# Shaping a nanobody to a plant MIF homolog

How does a binder grip a surface made mostly of loops? This site, on a macrophage migration inhibitory factor (MIF) homolog from flowering plants, mixes nonpolar side chains, charged lysines and exposed backbone. A nanobody must cover the oily patches without leaving polar groups buried and unpaired.

Target sequence: MPCLNISTNVNLEGVDTSFVLSEATSTVAKLIGKPEAYVMIVLKGSVPMSFGGTEQPAAYAELVSIGGLNADVNKKLSAAISEMLETKLSIPKSRFFLKFYDTKGSFFGWNGSTF

Starting nanobody: QVQLVESGGGLVQAGGSLRLSCVVSGSIFEKYIMGWYRQAPGKQRELVAAITSNDNTYYVDSVKGRFTISKDNAKKTVYLQMNSLKPEDTADYFCNLDLIESPNGQVWGQGTQVTVSS

Structure prediction before any mutation:
């Protein structure tokens, strides 16, 4: 049940954020093999951020999932998400970090309880 | 190879009731969430109700108070009791299983048609 939390210094005004959220949802659901109904995407723009000593366009994201992560899946997720951010937000792939977090159902709250 | 087989669909008058069944073939020892989805002609598939292995239940707002999801572990079956049916509930209903902690843990049933006549 994945959650992708993206922070970027790019200003999202004028960006079709609904389309970005929809594409990210489909990508994460497909690559992890989880229903879209349980995928969450958080997108935060205009966050003060530097990478390599510059404030050029950059992003940091965290992907939390109840299982479904391994070396192969993570490479595919990194490739697909970085491509989306480059295409939609003009963020170079070399200025994007993505951290993966594996968790258990009992450590993941939903609907007033856990999974 | 877990497989899901739905049954219980059909034609019913508005205000009527149906009970859908989703029988799970094979054994499940992992944490799961099972859900009923529906797809009306020309619309996207939507989650209607879900139940986790620890009995966490969800309902989409349009069915709250009318539909009840339940499970019978001995029969390896998940039910959707649909009461006070409306024409807008007309759709193909699909059972989905996801093994929550497994990659690509999803299994879909073939669907069962529900038609509610006014």
């Amino acid at each position: 049940m994945p959650c992708l939390n993206i922070s970027t210094n790019v200003n999202l005004e004028g960006v079709d954020t609904s389309f970005v959220l929809s594409e990210a949802t489909s990508t994460v659901a497909k690559l992890i093999g989880k229903p879209e109904a349980y995928v969450m995407i958080v997108l935060k723009g205009s966050v003060p951020m530097s990478f390599g000593g510059t404030e050029q366009p950059a992003a940091y994201a965290e992907l939390v999932s109840i299982g479904g992560l391994n070396a192969d899946v993570n490479k595919k997720l990194s490739a697909a998400i970085s491509e989306m951010l480059e295409t939609k937000l003009s963020i170079p792939k070399s200025r994007f970090f993505l951290k993966f977090y594996d968790t258990k159902g009992s450590f993941f709250g939903w609907n007033g309880s856990t999974f | 190879q877990v497989q899901l087989v739905e049954s219980g669909g059909g034609l019913v008058q508005a205000g009527g009731s149906l009970r859908l069944s989703c029988v799970v073939s094979g054994s499940i020892f992992e944490k799961y969430i099972m859900g009923w989805y529906r797809q009306a002609p020309g619309k996207q598939r939507e989650l209607v109700a879900a139940i986790t292995s620890n009995d966490n239940t969800y309902y989409v707002d349009s069915v709250k108070g009318r539909f009840t999801i339940s499970k019978d572990n001995a029969k390896k079956t998940v039910y959707l009791q649909m009461n006070s049916l409306k024409p807008e509930d007309t759709a193909d209903y699909f059972c989905n299983l996801d093994l929550i902690e497994s990659p690509n843990g999803q299994v879909w049933g073939q669907g069962t048609q529900v038609t509610v006549s006014s």

Numbering runs sequentially along each chain rather than following an antibody scheme. All structures and outcomes here are computed, so effects on binding are plausible guesses, not measurements.

At the start, the binder's CDR3 loop lies against target Met1, Lys34, Pro35, Ile66 and Phe115. CDR2 meets target Trp110 and Asn111, while CDR1 and the framework touch target Tyr38. Each variant is built on the best design so far and compared with it, and its substitutions carry forward only if it takes that place.

## 1. E101Y

Binder Glu101, in CDR3, packs against target Ile66 and hydrogen-bonds to the backbone of target Gly105. What happens when an aromatic ring replaces the acid?

Result: The variant is inferior by the score. No reliable pose emerges, so its contacts cannot be read. Tyrosine may be too bulky here, or unable to reproduce the hydrogen bond.

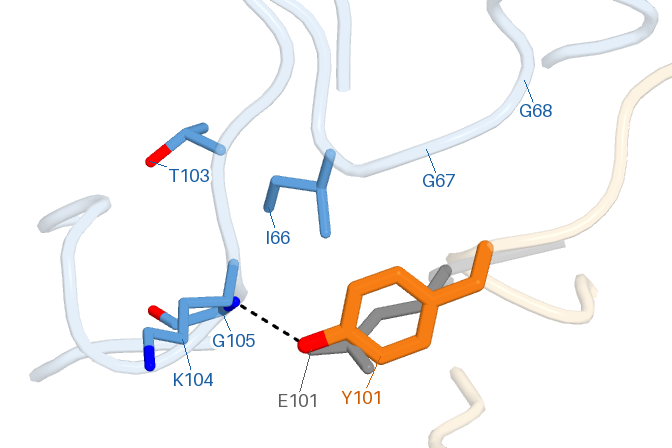
E101Y near target Ile66, Lys104 and Gly105, with the old side chain gray, the new one orange and target residues blue. Each close-up shows one of several predicted models, with close polar atoms joined by dashes; the text goes by what most predictions agree on, which may be fewer bonds.

## 2. I100F + S102T

Binder Ile100 nestles against target Met1, Ile66 and Phe115, and both it and Ser102 bond through their backbones to target Lys34. How do larger side chains fare at these positions?

Result: The pair is predicted to diminish binding. Phe100 keeps the isoleucine's partners, but Thr102 has no stable contact and binder Glu101 loses its hold on the target. Either substitution could be displacing the loop.

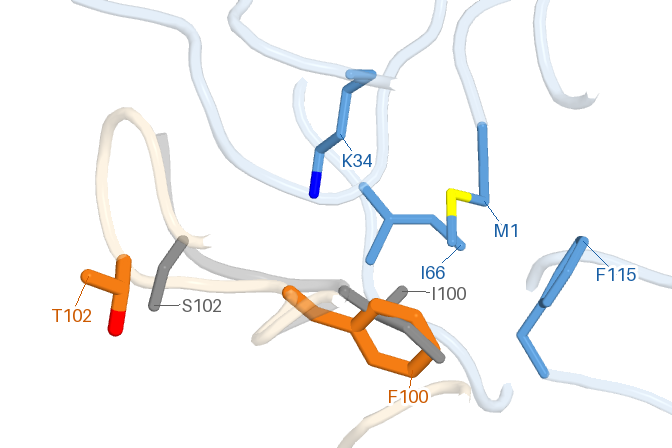
I100F + S102T with target Met1, Lys34, Ile66 and Phe115.

## 3. Q106S

Binder Gln106, late in CDR3, rests on target Lys34 and Pro35. Does its length matter?

Result: The prediction is about level, and the starting design stays. Ser106 only grazes target Gly33 and Pro35, which suggests that the glutamine's packing contributes little.

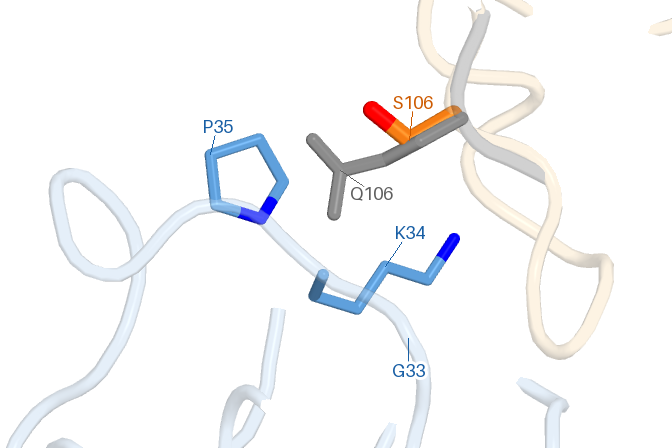
Q106S beside target Gly33, Lys34 and Pro35.

## 4. S53N + D98F

Binder Ser53, in CDR2, has no lasting target contact. Asp98, in CDR3, touches target Met1, Lys34 and Pro35 and forms a salt bridge with that lysine. What comes of trading the charge for a ring while changing the serine?

Result: This variant comes out ahead in the prediction and becomes the best design so far. Phe98 packs against target Met1 and Pro35, binder Lys31 and Ile33 reach target Phe115, and Asn53 stays out of contact. Covering nonpolar surface may be worth more than an exposed salt bridge, though the two substitutions are not tested separately.

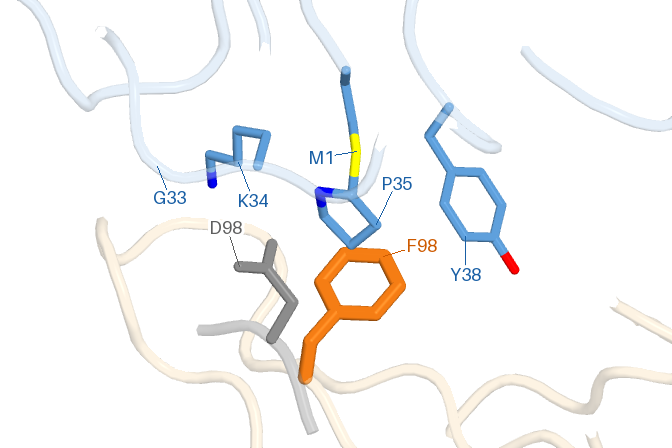
D98F among target Met1, Lys34, Pro35 and Tyr38.

## 5. F98D + E101D + S102K

Binder Phe98 covers target Met1 and Pro35, Glu101 contacts target Ile66 and Gly105, and the Ser102 backbone bonds to target Lys34. How does a more highly charged loop compare?

Result: It is inferior by the score. The salt bridge to target Lys34 returns, and positions 101 and 102 keep their hydrogen bonds. However, Asp98 leaves target Met1 and Pro35, and the shorter Asp101 leaves target Ile66. Lost nonpolar packing is a plausible cause.

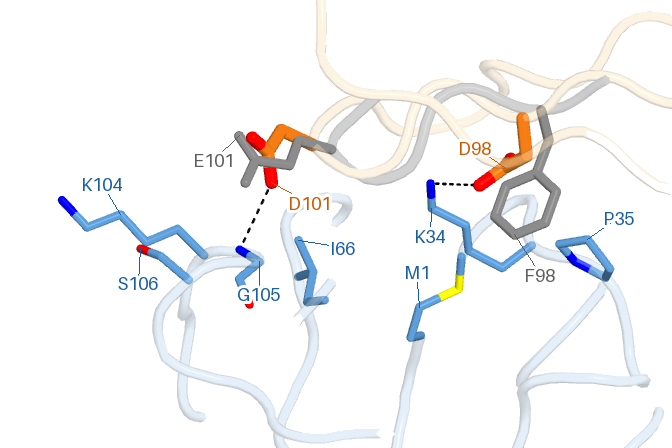
F98D + E101D with target Met1, Lys34, Pro35, Ile66 and Gly105.

## 6. L99Y

Binder Leu99, in CDR3, now only brushes target Lys34. Can a substitution matter at so marginal a contact?

Result: Tyrosine is predicted to boost binding, and this becomes the best design so far. The Tyr99 backbone bonds to target Lys34, and binder Leu47 regains target Tyr38. Leucine made the same backbone bond in the starting design, so the ring probably acts indirectly, perhaps by settling the loop.

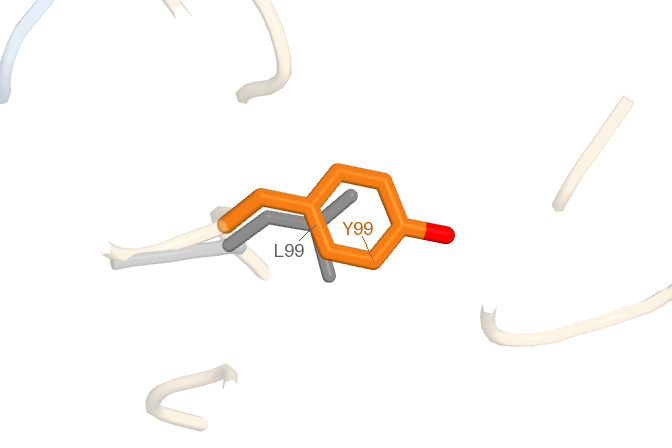
L99Y, with no target residue close enough to be drawn.

## 7. Y99F + I100Y + S102A

Binder Tyr99, Ile100 and Ser102 all bond through their backbones to target Lys34, and Ile100 also packs against target Met1, Ile66 and Phe115. What if two positions lose a hydroxyl and the one between them gains a phenol?

Result: The variant falls far behind in the prediction. Tyr100 retains the old contacts, but neither Phe99 nor Ala102 holds the target steadily. Since the lost bonds came from the backbone, a change in loop shape seems likely, with no single substitution clearly responsible.

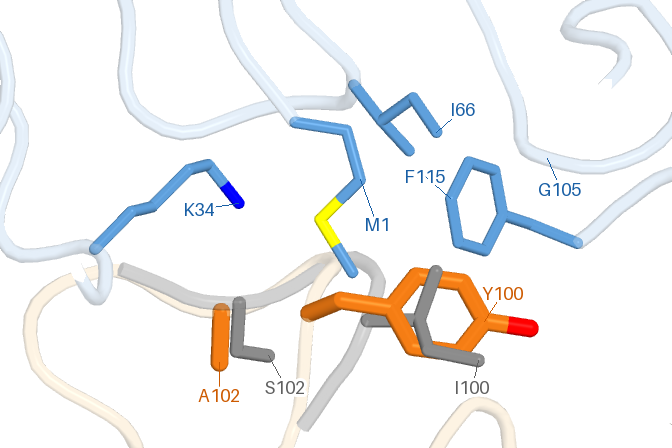
I100Y + S102A near target Met1, Lys34, Ile66 and Phe115.

## 8. T52W + P103S

Binder Thr52, in CDR2, scarcely reaches target Trp110, while Pro103, in CDR3, rests on target Gly68. What do a large ring and a more flexible loop do together?

Result: The score is essentially unchanged, so neither is kept. Trp52 packs against target Trp110 and Phe115, and Ser103 still meets target Gly68. Meanwhile, binder Lys31 and Asn56 lose hydrogen bonds and Ile33 leaves target Tyr38, so gains and losses may cancel.

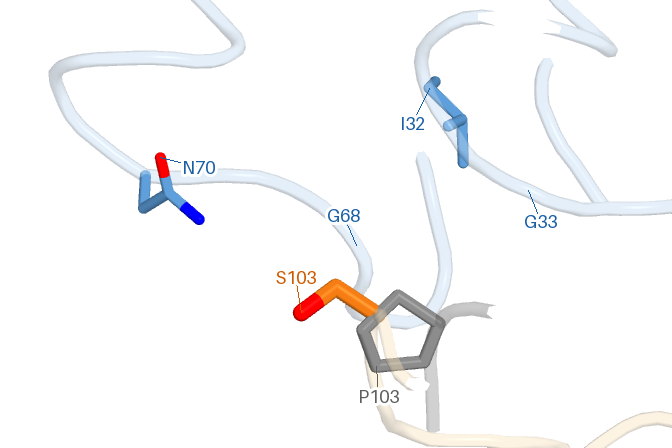
P103S near target Ile32, Gly33, Gly68 and Asn70.

## 9. P103S

Binder Pro103 again starts against target Gly68. What does serine do there by itself?

Result: Alone, it is predicted to diminish binding. Ser103 only skims target Ile32 and Gly68, and binder Asn104 loses a backbone bond to target Gly33. Proline may help hold the turn in this setting, and Trp52 may have offset its loss in the previous variant.

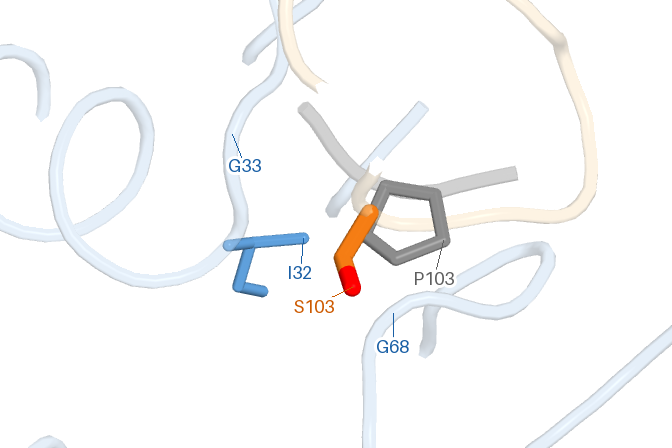
P103S beside target Ile32, Gly33 and Gly68.

## 10. T52W + P103S + Q106M

Binder Thr52 grazes target Trp110, Pro103 lies on target Gly68, and Gln106 touches target Pro35. How does the pair from variant 8 behave with methionine added?

Result: The combination is superior by the score, and all three substitutions enter the best design so far. Trp52 meets target Trp110 and Phe115, Ser103 makes only glancing contact, and Met106 spreads across target Gly33, Lys34 and Pro35. Methionine is the only difference from variant 8, so it probably supplies the gain. Its flexible, nonpolar chain suits a proline ring and the hydrocarbon stem of a lysine.

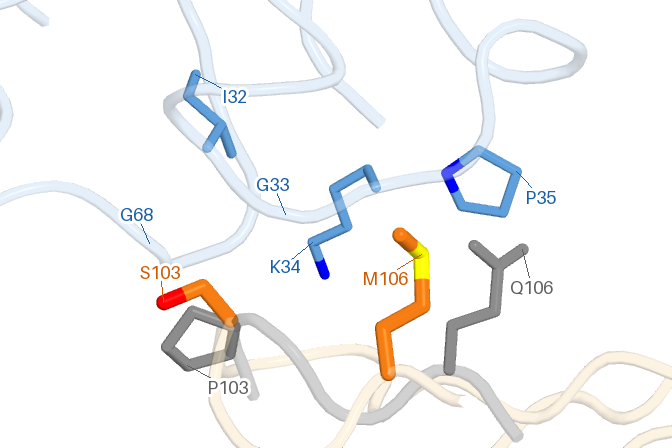
Q106M + P103S with target Ile32, Gly33, Lys34, Pro35 and Gly68.

## 11. I33R

Binder Ile33, in CDR1, packs against target Phe115. Arginine can stack on aromatic rings, but it is also longer and charged. Which property counts here?

Result: The variant is far inferior by the score, and the complex cannot be placed with confidence. A likely explanation is that a bulky charge does not fit this nonpolar part of the interface.

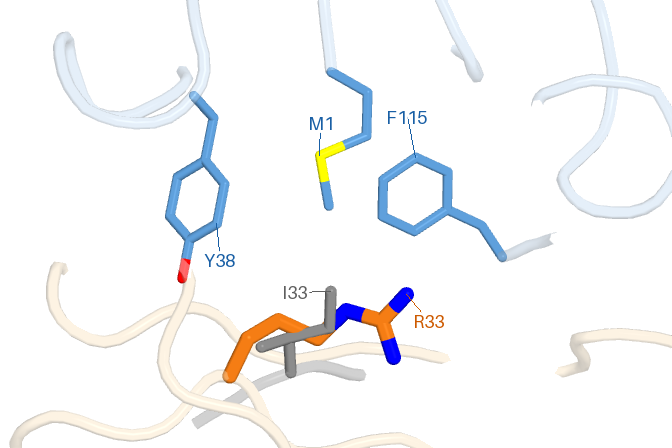
I33R near target Met1, Tyr38 and Phe115.

## 12. F98T + S102I

Binder Phe98 now contacts target Met1, Lys34, Pro35 and Tyr38, while the Ser102 backbone bonds to target Lys34. How do two branched side chains serve instead?

Result: They come out behind in the prediction. Ile102 preserves the backbone bond, but Thr98 reaches only target Pro35, and binder Ile100 shifts from target Met1 toward Ile66. Reduced coverage at position 98 is a reasonable suspect, although Ile102 may contribute.

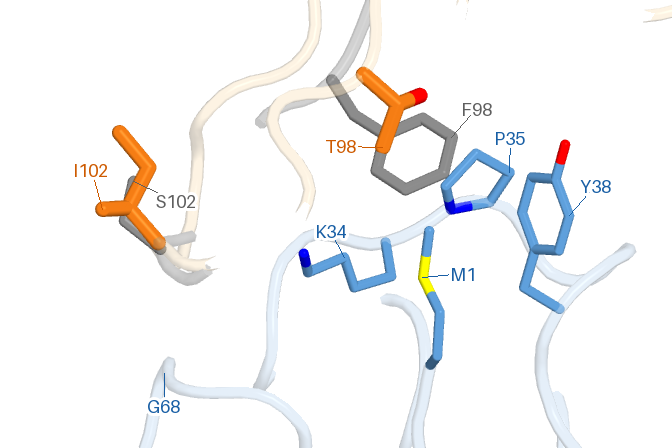
F98T + S102I with target Met1, Lys34, Pro35, Tyr38 and Gly68.

## 13. F98V + I100Y + S102G

Binder Phe98 spans target Met1, Lys34, Pro35 and Tyr38, and Ile100 touches target Met1 and Phe115. Ile100 and Ser102 also bond to target Lys34. What if the aromatic bulk moves along the loop and the serine becomes glycine?

Result: Predicted binding diminishes sharply. Val98 touches only target Pro35. Tyr100 keeps its packing but loses the lysine bond, and Gly102 bonds to the backbone of target Gly68 instead. The loop seems to give up both nonpolar coverage and its anchoring.

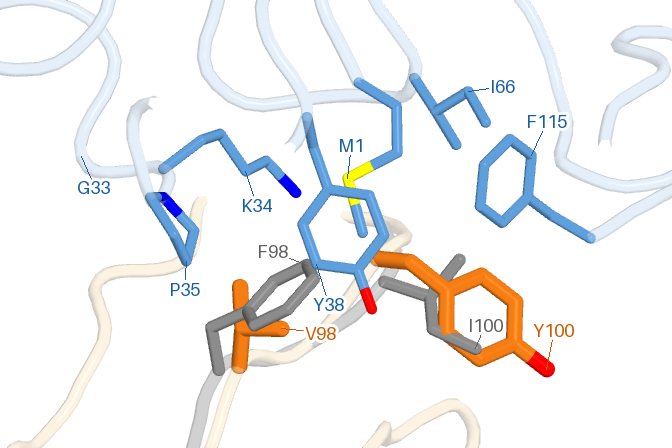
F98V + I100Y among target Met1, Lys34, Pro35, Tyr38 and Phe115.

## 14. W52I + E101I

Binder Trp52 lies against target Trp110 and Phe115, and Glu101 contacts target Ile66 and the Gly105 backbone. How does isoleucine fare at both positions?

Result: By the score, this variant is inferior. Ile52 keeps only target Trp110. Ile101 gains a backbone bond to target Lys34 but loses both of the glutamate's contacts. Its side chain cannot hydrogen-bond, which may matter, though the two effects are mixed here.

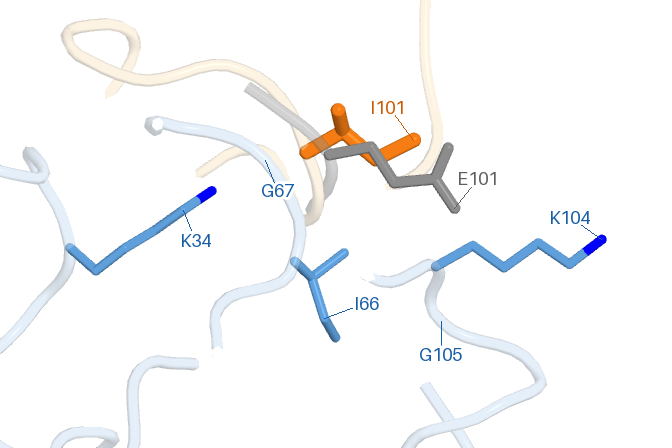
E101I near target Lys34, Ile66, Lys104 and Gly105.

## 15. Y99P

Binder Tyr99 meets target Lys34 through its backbone. What does proline, which restricts backbone shape, do in its place?

Result: The substitution is predicted to diminish binding. Pro99 keeps the hydrogen bond, and binder Ser103 gains packing on target Gly68, so the contacts do not explain the decline.

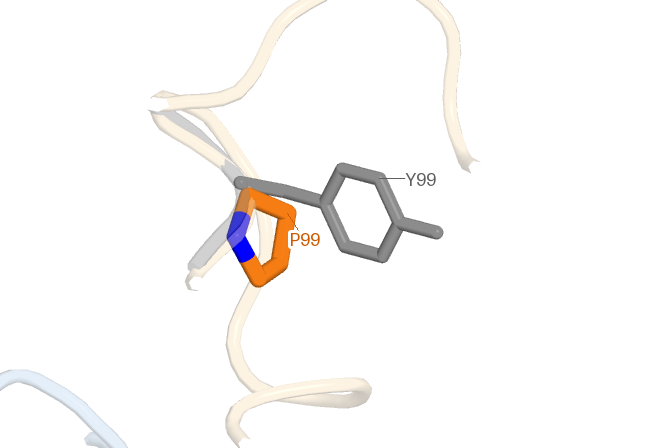
Y99P, with no target residue near enough to appear.

## 16. Y99L + S103P

Binder Tyr99 bonds to target Lys34, while Ser103 lightly touches target Ile32, Gly33 and Gly68. What happens when both return to their starting identities?

Result: The variant comes out far behind in the prediction. Leu99 loses the bond, Pro103 only grazes target Gly68, and binder Met106 slips off target Gly33. This agrees with the earlier preference for Tyr99, and suggests that proline's advantage at 103 may depend on its surroundings.

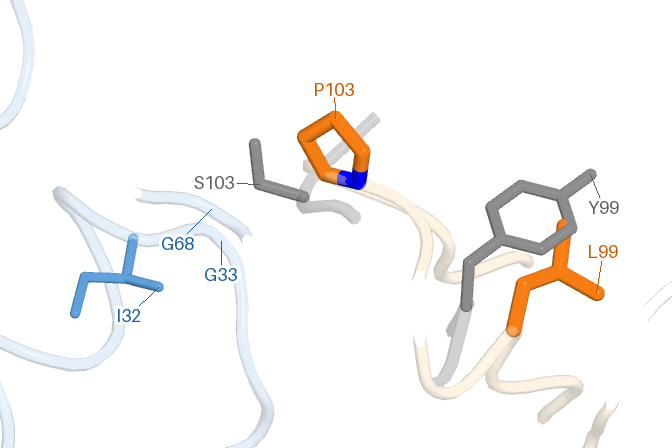
S103P + Y99L with target Ile32, Gly33 and Gly68.

## 17. W52I

Binder Trp52 packs against target Trp110 and Phe115. What does isoleucine do here when Glu101 is left alone?

Result: The prediction hardly moves, and Trp52 stays. Ile52 only brushes target Thr114, but binder Lys31 and Thr57 gain hydrogen bonds that may compensate. The large ring appears dispensable, which points to E101I as the likelier cause of the decline in variant 14.

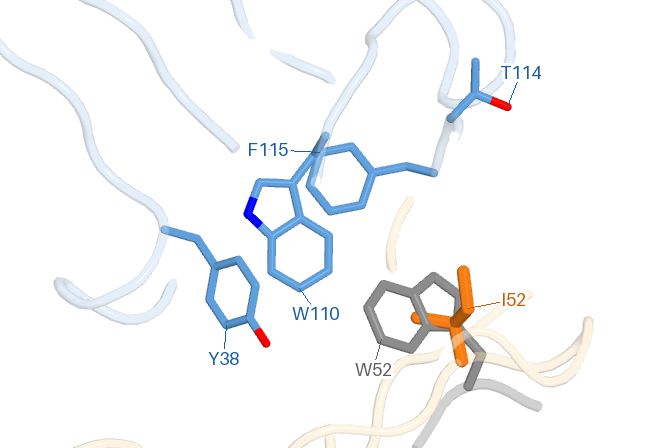
W52I near target Tyr38, Trp110, Thr114 and Phe115.

## 18. Y99K + S103D

Binder Tyr99 bonds through its backbone to target Lys34, and Ser103 skims target Ile32, Gly33 and Gly68. How does the loop respond to opposite charges at these positions?

Result: The pair is predicted to diminish binding greatly. Lys99 keeps the bond, Asp103 only grazes target Gly68, and binder Met106 loses target Gly33. Such small changes do not explain so large a drop. Losing the tyrosine or placing an acid near target backbone carbonyls could each play a part.

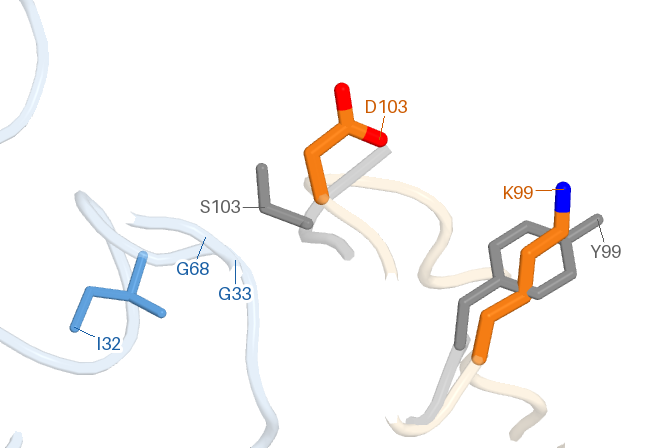
Y99K + S103D with target Ile32, Gly33 and Gly68.

## 19. M106L

Binder Met106 covers target Gly33, Lys34 and Pro35. How does branched leucine compare?

Result: The two are about equal by the score, so methionine stays. Leu106 covers the same residues, and binder Tyr37 picks up target Ala37. Nonpolar bulk seems to matter more here than the sulfur atom.

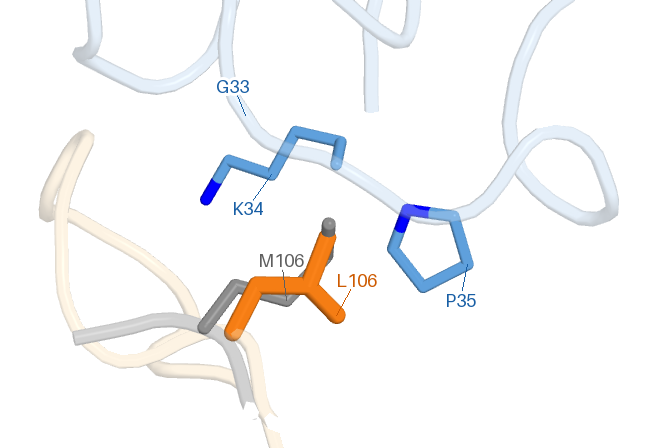
M106L against target Gly33, Lys34 and Pro35.

## What this target wants from a binder

The best design overall is variant 10, carrying T52W + S53N + D98F + L99Y + P103S + Q106M. It comes out far ahead of the start in the prediction, with a moderately confident interface.

Final nanobody: QVQLVESGGGLVQAGGSLRLSCVVSGSIFEKYIMGWYRQAPGKQRELVAAIWNNDNTYYVDSVKGRFTISKDNAKKTVYLQMNSLKPEDTADYFCNLFYIESSNGMVWGQGTQVTVSS

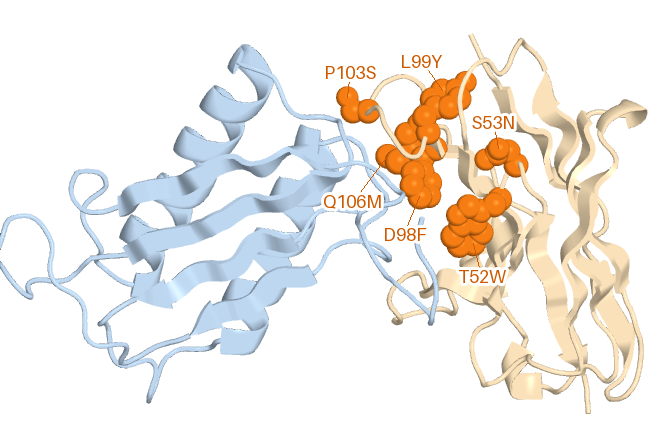
The whole final complex, with the target pale blue, the binder pale orange and the side chains that differ from the start as orange spheres.

The predictions favor a CDR3 that bonds to target Lys34 through the backbone at positions 99, 100 and 102 while covering the nonpolar surface around it. They favor phenylalanine at binder position 98, over target Met1, Pro35 and Tyr38, although it is never changed alone. At 106, methionine or leucine suits target Gly33, Lys34 and Pro35. Tyrosine is preferred at 99 for reasons the contacts leave unclear, and glutamate at 101, where it reaches both target Ile66 and the Gly105 backbone.

Outside CDR3, binder Ile33 meets target Phe115, Leu47 meets target Ala37 and Tyr38, and Tyr58 meets target Trp110. Position 52 accepts either tryptophan or isoleucine.

The predictions disfavor arginine at 33, tyrosine at 101 and proline at 99. Variants that shrink Phe98, replace Ile100 with a ring, alter Ser102 or put charges at 99 and 103 also fall behind, though always with several substitutions sharing the blame.